# Nanobody design against a carboxymuconolactone decarboxylase family protein

The target is a carboxymuconolactone decarboxylase family protein from a Chloroflexota bacterium.

Target sequence: MTLHQAEESKARGRAVRKAISGSEGSRSTGNAAGLDMVPGLEEFVIGFNFGEIWSRERIDLKTRCMIVLGMMTALGRTPQVGAYTRYALHLGITPEEIAEVFMQAIPYAGLPAAFNAMQAGSDVFKEQGVTVNMEA

Starting nanobody, numbered sequentially along the chain: QVQLQESGGGLVQAGGSLRLSCKASGITSRDHIMTWYRQAPGKERELVALITSRGLTSTVDSVKGRFTISRDNVQNTVYLEMNNLKPEDTAVYYCNAYIRDTRTYYWGQGTQVTVSS

Predicted structure:
Amino acid sequence: MTLHQAEESKARGRAVRKAISGSEGSRSTGNAAGLDMVPGLEEFVIGFNFGEIWSRERIDLKTRCMIVLGMMTALGRTPQVGAYTRYALHLGITPEEIAEVFMQAIPYAGLPAAFNAMQAGSDVFKEQGVTVNMEA
Amino acid sequence: QVQLQESGGGLVQAGGSLRLSCKASGITSRDHIMTWYRQAPGKERELVALITSRGLTSTVDSVKGRFTISRDNVQNTVYLEMNNLKPEDTAVYYCNAYIRDTRTYYWGQGTQVTVSS
């Protein structure tokens, strides 16, 4: 990674972070210990993940968030399912749309992965005072 | 092909305000970043603020709360609203366009901002 691109990449990454989470920081329940352990890792995550990948505009932030949520569900990364459920709500993705992402995992990743993700998502919904109504 | 033209610089007293404009032409890419940089005499050029084609913005800490970047897609113009100006804001301000698909940077000629105490 070149140094000039690192600074511009970090600036783009902070713009994306503000949009998805309401803050320029990159910390979440799923990554805080790792970011503390390795100096410079947070700046790398901001610059690379958010500044070079998330900032790409062929698809929008909502679409990117739902893709990540689906991947974390399929891989069983429940701390990240929680974090990305929180980002999804901040982006204006409805609880019902989030539940559909979990439903989509059933035929491809299996019911246990989907149920684990649904539990993590449900915990976030309760924390934020949000209800899911799949029958509306 | 891509051309950037800055305007709106000048001399202003500390505490005052200016609005810089960067009129852009020839940008056809949907994925581009518009950035204001500044360079004071004898110093390295520094990033001040950026705005994505989608309107997402970032500003550096030293100007946060005082400078606001925005864009008008009808006029193809990017603005830097500078409030509560300080002598340390004195610099040549450059508009930059980064076109992600071609990984190419384009620069304007710059506009001078001078803040007197």
């Amino acid at each position: 990674m070149t140094l000039h691109q690192a600074e511009e990449s970090k600036a783009r990454g902070r713009a994306v972070r503000k949009a998805i989470s309401g803050s320029e920081g990159s910390r979440s329940t799923g990554n805080a210990a790792g970011l503390d352990m390795v100096p410079g890792l947070e700046e790398f995550v901001i610059g690379f993940n958010f500044g070079e990948i998330w900032s790409r505009e062929r698809i929008d932030l909502k679409t990117r968030c739902m893709i990540v949520l689906g991947m974390m569900t399929a891989l069983g990364r429940t701390p990240q399912v929680g974090a990305y459920t929180r980002y999804a709500l901040h982006l204006g993705i409805t609880p019902e749309e989030i539940a559909e992402v979990f439903m989509q995992a059933i035929p491809y990743a299996g019911l246990p992965a989907a149920f684990n993700a649904m539990q993590a998502g449900s915990d976030v919904f309760k924390e934020q005072g949000v209800t899911v109504n799949m029958e509306a | 092909q891509v051309q950037l033209q800055e305007s709106g610089g000048g001399l202003v007293q500390a505490g005052g305000s200016l609005r810089l404009s960067c009129k852009a032409s020839g940008i056809t890419s949907r994925d581009h970043i518009m950035t204001w940089y500044r360079q004071a005499p004898g110093k390295e050029r520094e990033l001040v603020a950026l705005i994505t084609s989608r309107g997402l913005t970032s500003t550096v800490d030293s100007v946060k709360g005082r400078f606001t970047i925005s864009r008008d897609n009808v006029q193809n113009t990017v603005y830097l609203e500078m409030n509560n100006l300080k002598p340390e804001d004195t610099a040549v301000y450059y508009c930059n366009a980064y076109i992600r698909d071609t990984r190419t940077y384009y620069w304007g000629q710059g506009t001078q901002v001078t803040v007197s105490s």

All structures and binding effects described here are computed rather than measured.

## p.Leu50Tyr

Problem: What happens when the binder's CDR2 leucine becomes a tyrosine?

Solution: With p.Leu50Tyr, predicted affinity falls. Leu50 rests against the target's Ala11 and Arg12, where an aromatic ring may be too bulky. The mutant cannot be placed reliably, so its contacts are unknown.

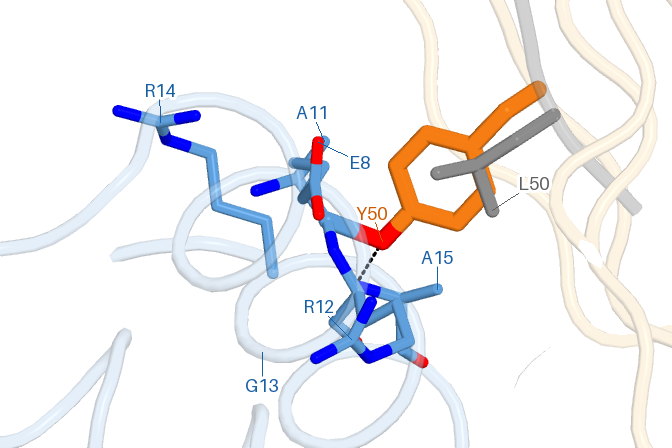
Close-up of p.Leu50Tyr, with the old side chain gray, the new one orange, and target residues, including Ala11 and Arg12, blue. Dashes in these pictures mark polar contacts in a single prediction; the description keeps to bonds found in a majority of the models.

## p.Arg100Ile

Problem: How does a hydrophobic isoleucine compare with arginine in CDR3?

Solution: The p.Arg100Ile mutant underperforms the baseline in silico. Although close to the target's positive Arg12 and Arg56, Arg100 forms a salt bridge with Glu52, hydrogen-bonds to Ser55 and lies against Arg56. Isoleucine's side chain cannot make those polar bonds, a likely cost, though its placement is uncertain.

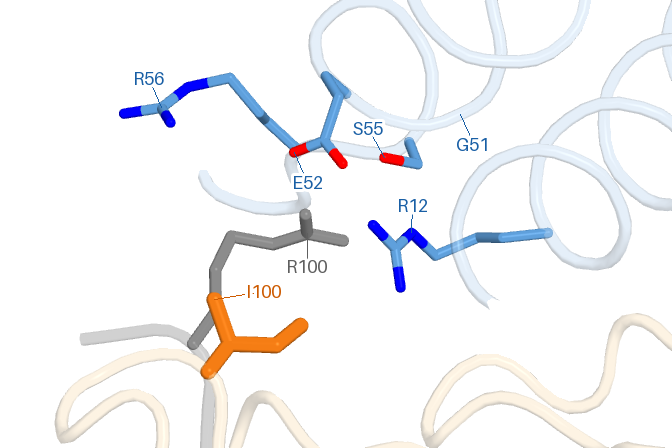
The p.Arg100Ile substitution beside target Glu52, Ser55 and Arg56.

## p.Ser58Val

Problem: What follows from exchanging this CDR2 serine for valine?

Solution: Predicted affinity falls with p.Ser58Val. Ser58 touches target Ala11 and Ala15 and hydrogen-bonds to the Ala11 backbone. No dependable structure emerges for the mutant, but losing a polar group may explain the result.

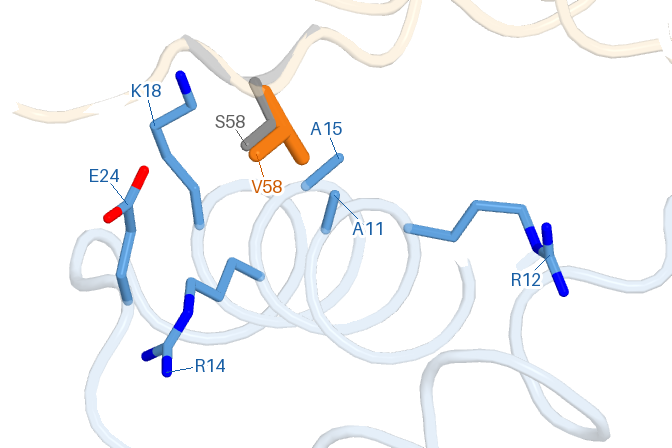
The p.Ser58Val mutant laid onto the baseline pose, near target Ala11 and Ala15.

## p.Leu50Gln

Problem: How does polar glutamine fare at binder position 50?

Solution: In silico, p.Leu50Gln underperforms. Its binding geometry is unresolved. Together with the tyrosine result, this suggests that the surface formed by target Ala11 and Arg12 prefers a nonpolar side chain of leucine's size.

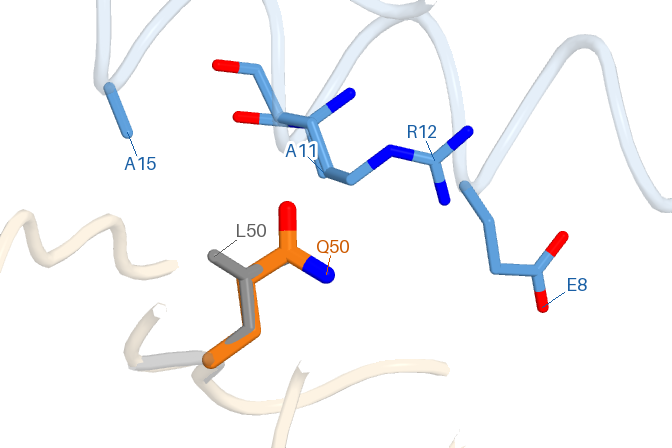
The p.Leu50Gln mutant laid onto the baseline pose, near target Ala11 and Arg12.

## p.Arg100Glu

Problem: The binder's Arg100 sits near two target arginines, so what does reversing its charge do?

Solution: Predicted affinity falls for p.Arg100Glu. The new contacts are uncertain, but glutamate could repel target Glu52, the former salt-bridge partner. Both substitutions here suggest that arginine's bonds outweigh the nearby positive charge.

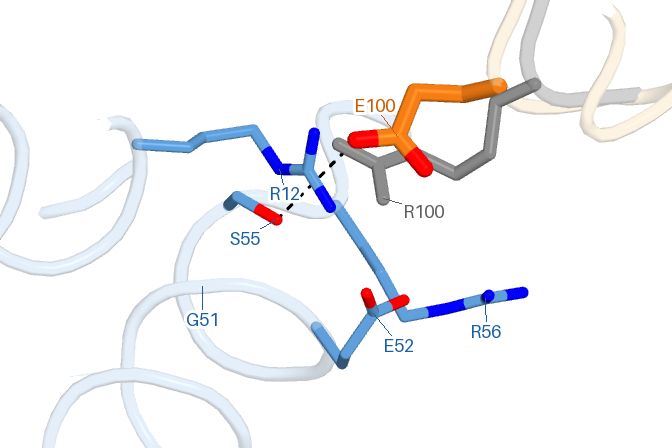
The p.Arg100Glu substitution among target Arg12, Glu52 and Arg56.

## p.Asp101Glu

Problem: What is the effect of lengthening this CDR3 acid by one carbon?

Solution: The p.Asp101Glu mutant underperforms in silico. Asp101 only grazes target Arg58, and the mutant has no trustworthy pose, so the contacts do not explain the decline.

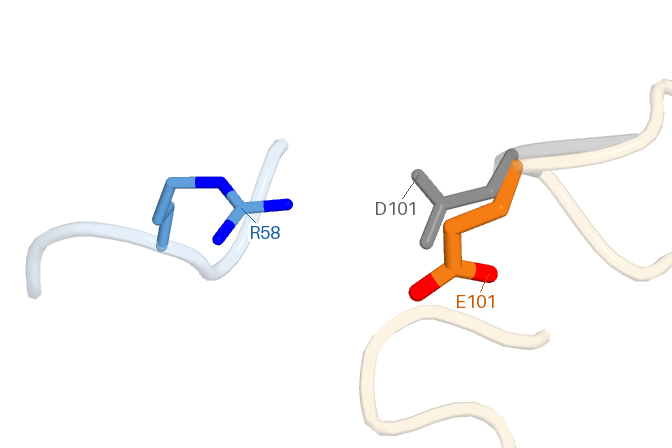
The p.Asp101Glu substitution beside target Arg58.

## p.Leu56Ile

Problem: How does leucine's isomer fare at this CDR2 position?

Solution: With p.Leu56Ile, predicted affinity falls. Leu56 covers a hydrophobic patch of target Ala15, Val16 and Ala19. Isoleucine branches nearer the backbone and may fit this helical surface less well, though no reliable structure confirms it.

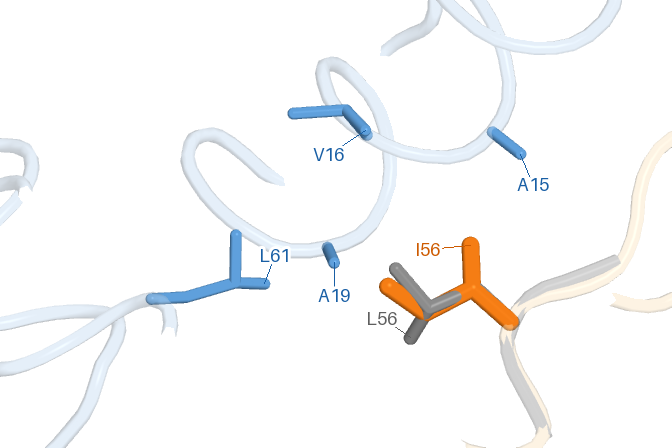
The p.Leu56Ile mutant laid onto the baseline pose, near target Ala15, Val16 and Ala19.

## p.Ser58Asn

Problem: What does an amide do in place of the binder's Ser58 hydroxyl?

Solution: The p.Ser58Asn mutant outperforms in silico and becomes the baseline. Asn58 still touches target Ala11 and Ala15, adds packing against Arg14 and hydrogen-bonds to Glu24. The bond to the Ala11 backbone disappears, as does one from the binder's Thr57 backbone to target Lys18. A longer polar reach, which valine lacks, seems to repay those losses.

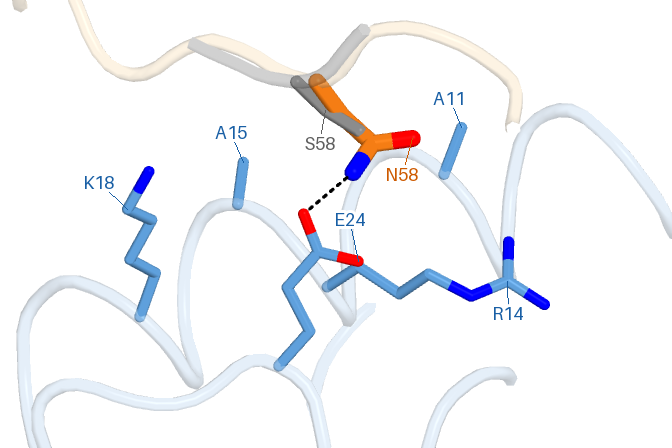
The p.Ser58Asn substitution with target Ala11, Arg14, Ala15 and Glu24.

## p.Arg54Lys

Problem: How does lysine compare with arginine in CDR2?

Solution: Predicted affinity is about unchanged by p.Arg54Lys, and the baseline keeps arginine. Arg54 hydrogen-bonds to the target's Arg56 backbone and engages Glu57 through a hydrogen bond, packing and a salt bridge. Lys54 lacks the bridge but lies against Glu57 and bonds to its backbone. Either long, positive side chain apparently suits this loop.

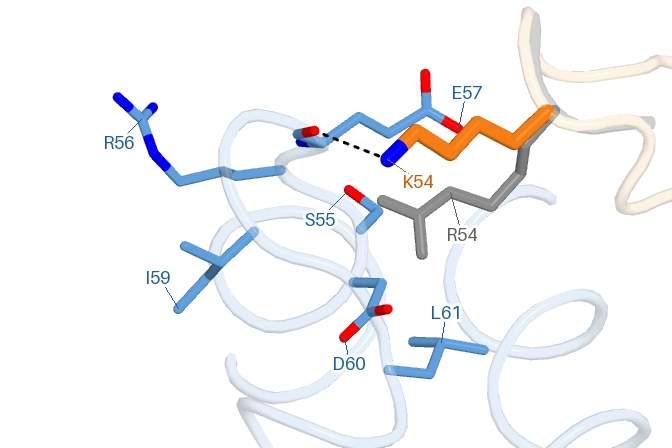
The p.Arg54Lys substitution beside target Arg56, Glu57 and Asp60.

## p.Ile33Trp

Problem: What happens when a large tryptophan enters CDR1?

Solution: The p.Ile33Trp mutant roughly matches the baseline in silico and is not kept. Like isoleucine, Trp33 leans on target Arg12, and it adds a hydrogen bond to Glu8. Binder Tyr105 also gains contacts with Glu8, and binder Arg100 a salt bridge with Glu52, while binder Asp31 loses its bond to the Glu57 backbone. The added contacts bring no clear predicted benefit.

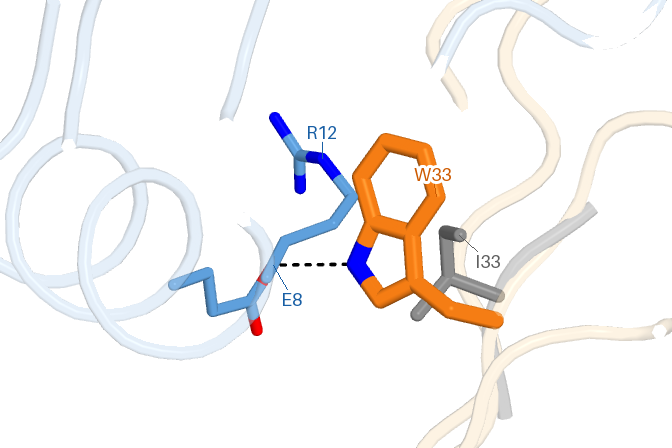
The p.Ile33Trp substitution beside target Glu8 and Arg12.

## p.Asp101Thr

Problem: What does neutral threonine do at binder position 101?

Solution: Predicted affinity falls with p.Asp101Thr. In the current baseline, Asp101 forms a salt bridge with target Arg58, whereas threonine finds no lasting partner. Other contacts come and go across the interface. The lost bridge may matter, but glutamate's earlier result suggests that charge alone is insufficient.

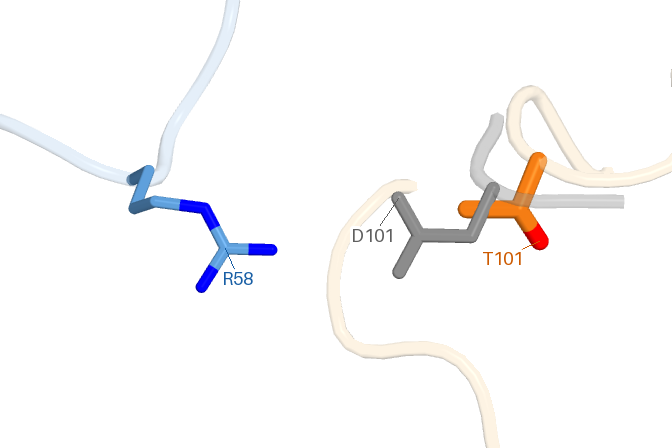
The p.Asp101Thr substitution beside target Arg58.

## p.Ser53Gly

Problem: What follows from removing this CDR2 side chain?

Solution: Predicted affinity rises with p.Ser53Gly, which joins p.Ser58Asn in the baseline. Serine's hydrogen bond to target Glu57 gives way to one from the glycine backbone. Binder Asp31, Thr52 and Arg54 gain packing against target Arg56, Glu57 and Asp60, respectively, although Arg54 loses its salt bridge and binder Asn58 its contact with Arg14. Glycine may let the two loops settle together more easily.

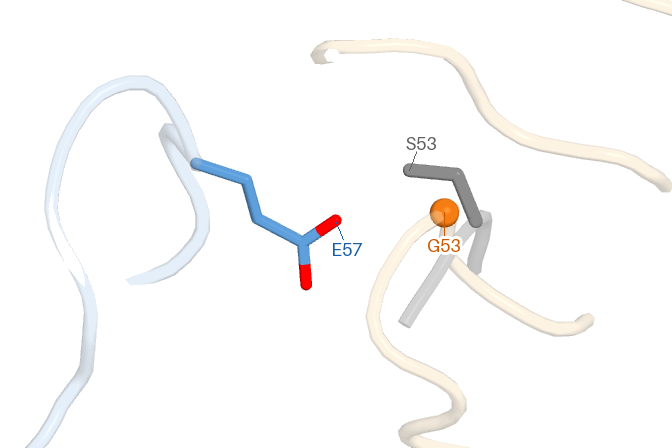
The p.Ser53Gly substitution beside target Glu57.

## p.Arg54Asp

Problem: How does a short acid fare at binder position 54?

Solution: The p.Arg54Asp mutant underperforms by a wide margin in silico. Asp54 keeps its own backbone bond and packing with target Glu57, but lacks arginine's bond to the Glu57 backbone and its contact with Asp60. Binder Asp31 and Thr52 lose packing too. Since lysine is tolerated, placing negative charge beside Glu57 is a likely cause.

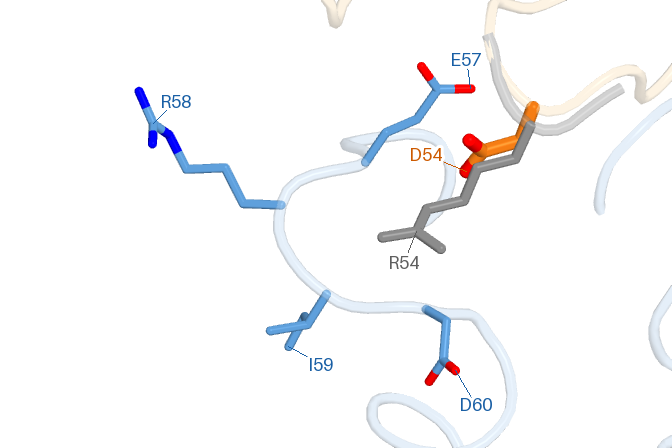
The p.Arg54Asp substitution near target Glu57 and Asp60.

## p.Asn58Asp

Problem: What happens when the binder's Asn58 amide becomes an acid?

Solution: Predicted affinity falls sharply with p.Asn58Asp. Asp58 gains a salt bridge with target Arg14, but loses contact with Ala15 and sets a negative charge beside Glu24, formerly a hydrogen-bond partner. That repulsion plausibly outweighs the bridge, though neighboring CDR2 contacts also shift.

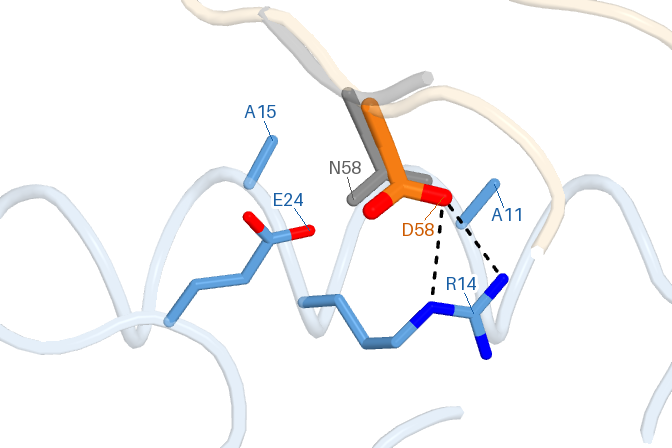
The p.Asn58Asp substitution with target Arg14, Ala15 and Glu24.

## p.Ile33Thr

Problem: How does a small polar threonine compare with isoleucine in CDR1?

Solution: The p.Ile33Thr mutant outperforms the baseline in silico and is kept. Packing against target Arg12 becomes a hydrogen bond. Binder Thr52 trades its Glu57 contacts for packing against Arg12, while binder Arg54 gains a bond to the Ile59 backbone and binder Leu56 a contact with Ala15. A small hydroxyl-bearing residue may suit arginine's polar tip while leaving its neighbors room.

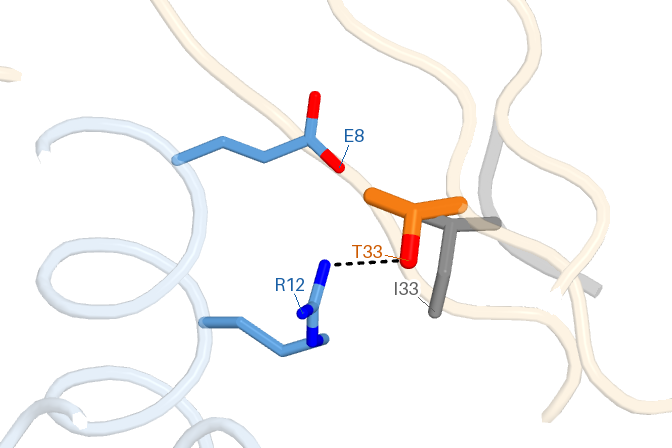
The p.Ile33Thr substitution beside target Glu8 and Arg12.

## p.Ile33Thr + p.Ser53Gly + p.Ser58Asn

The best design carries these three substitutions. It far outperforms the starting nanobody in silico, and its interface is modelled with confidence.

Final sequence: QVQLQESGGGLVQAGGSLRLSCKASGITSRDHTMTWYRQAPGKERELVALITGRGLTNTVDSVKGRFTISRDNVQNTVYLEMNNLKPEDTAVYYCNAYIRDTRTYYWGQGTQVTVSS

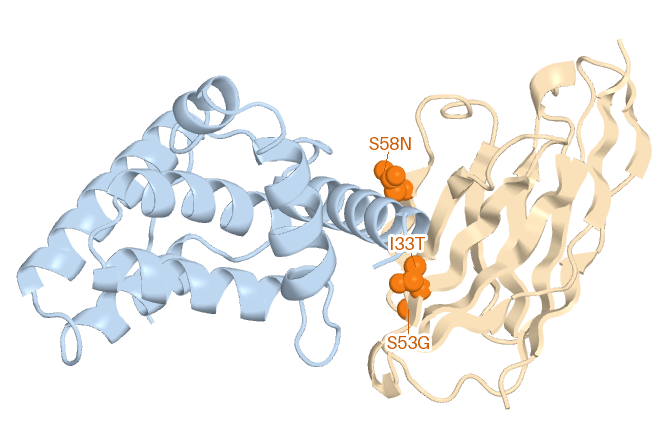
The final complex, with the target pale blue, the binder pale orange and the substituted side chains as orange spheres.

## What this target wants from a binder

Along the target's helix, the predictions favor leucine at binder position 50, against Ala11 and Arg12, and at 56, against Ala15, Val16 and Ala19. Beside these, they favor neutral hydrogen-bonding residues: Thr33 for target Arg12 and Asn58 for target Glu24.

Around the target's Glu57, they favor glycine at binder position 53 and a long, positive side chain at 54. In CDR3, they favor keeping Arg100 and Asp101, paired with target Glu52 and Arg58.

The predictions weigh most heavily against aspartate at binder positions 54 and 58, each beside a target glutamate. They also disfavor tyrosine or glutamine at 50, valine at 58, isoleucine or glutamate at 100, and threonine at 101. Even the conservative p.Leu56Ile and p.Asp101Glu lower predicted affinity, suggesting that side-chain shape matters alongside charge and polarity.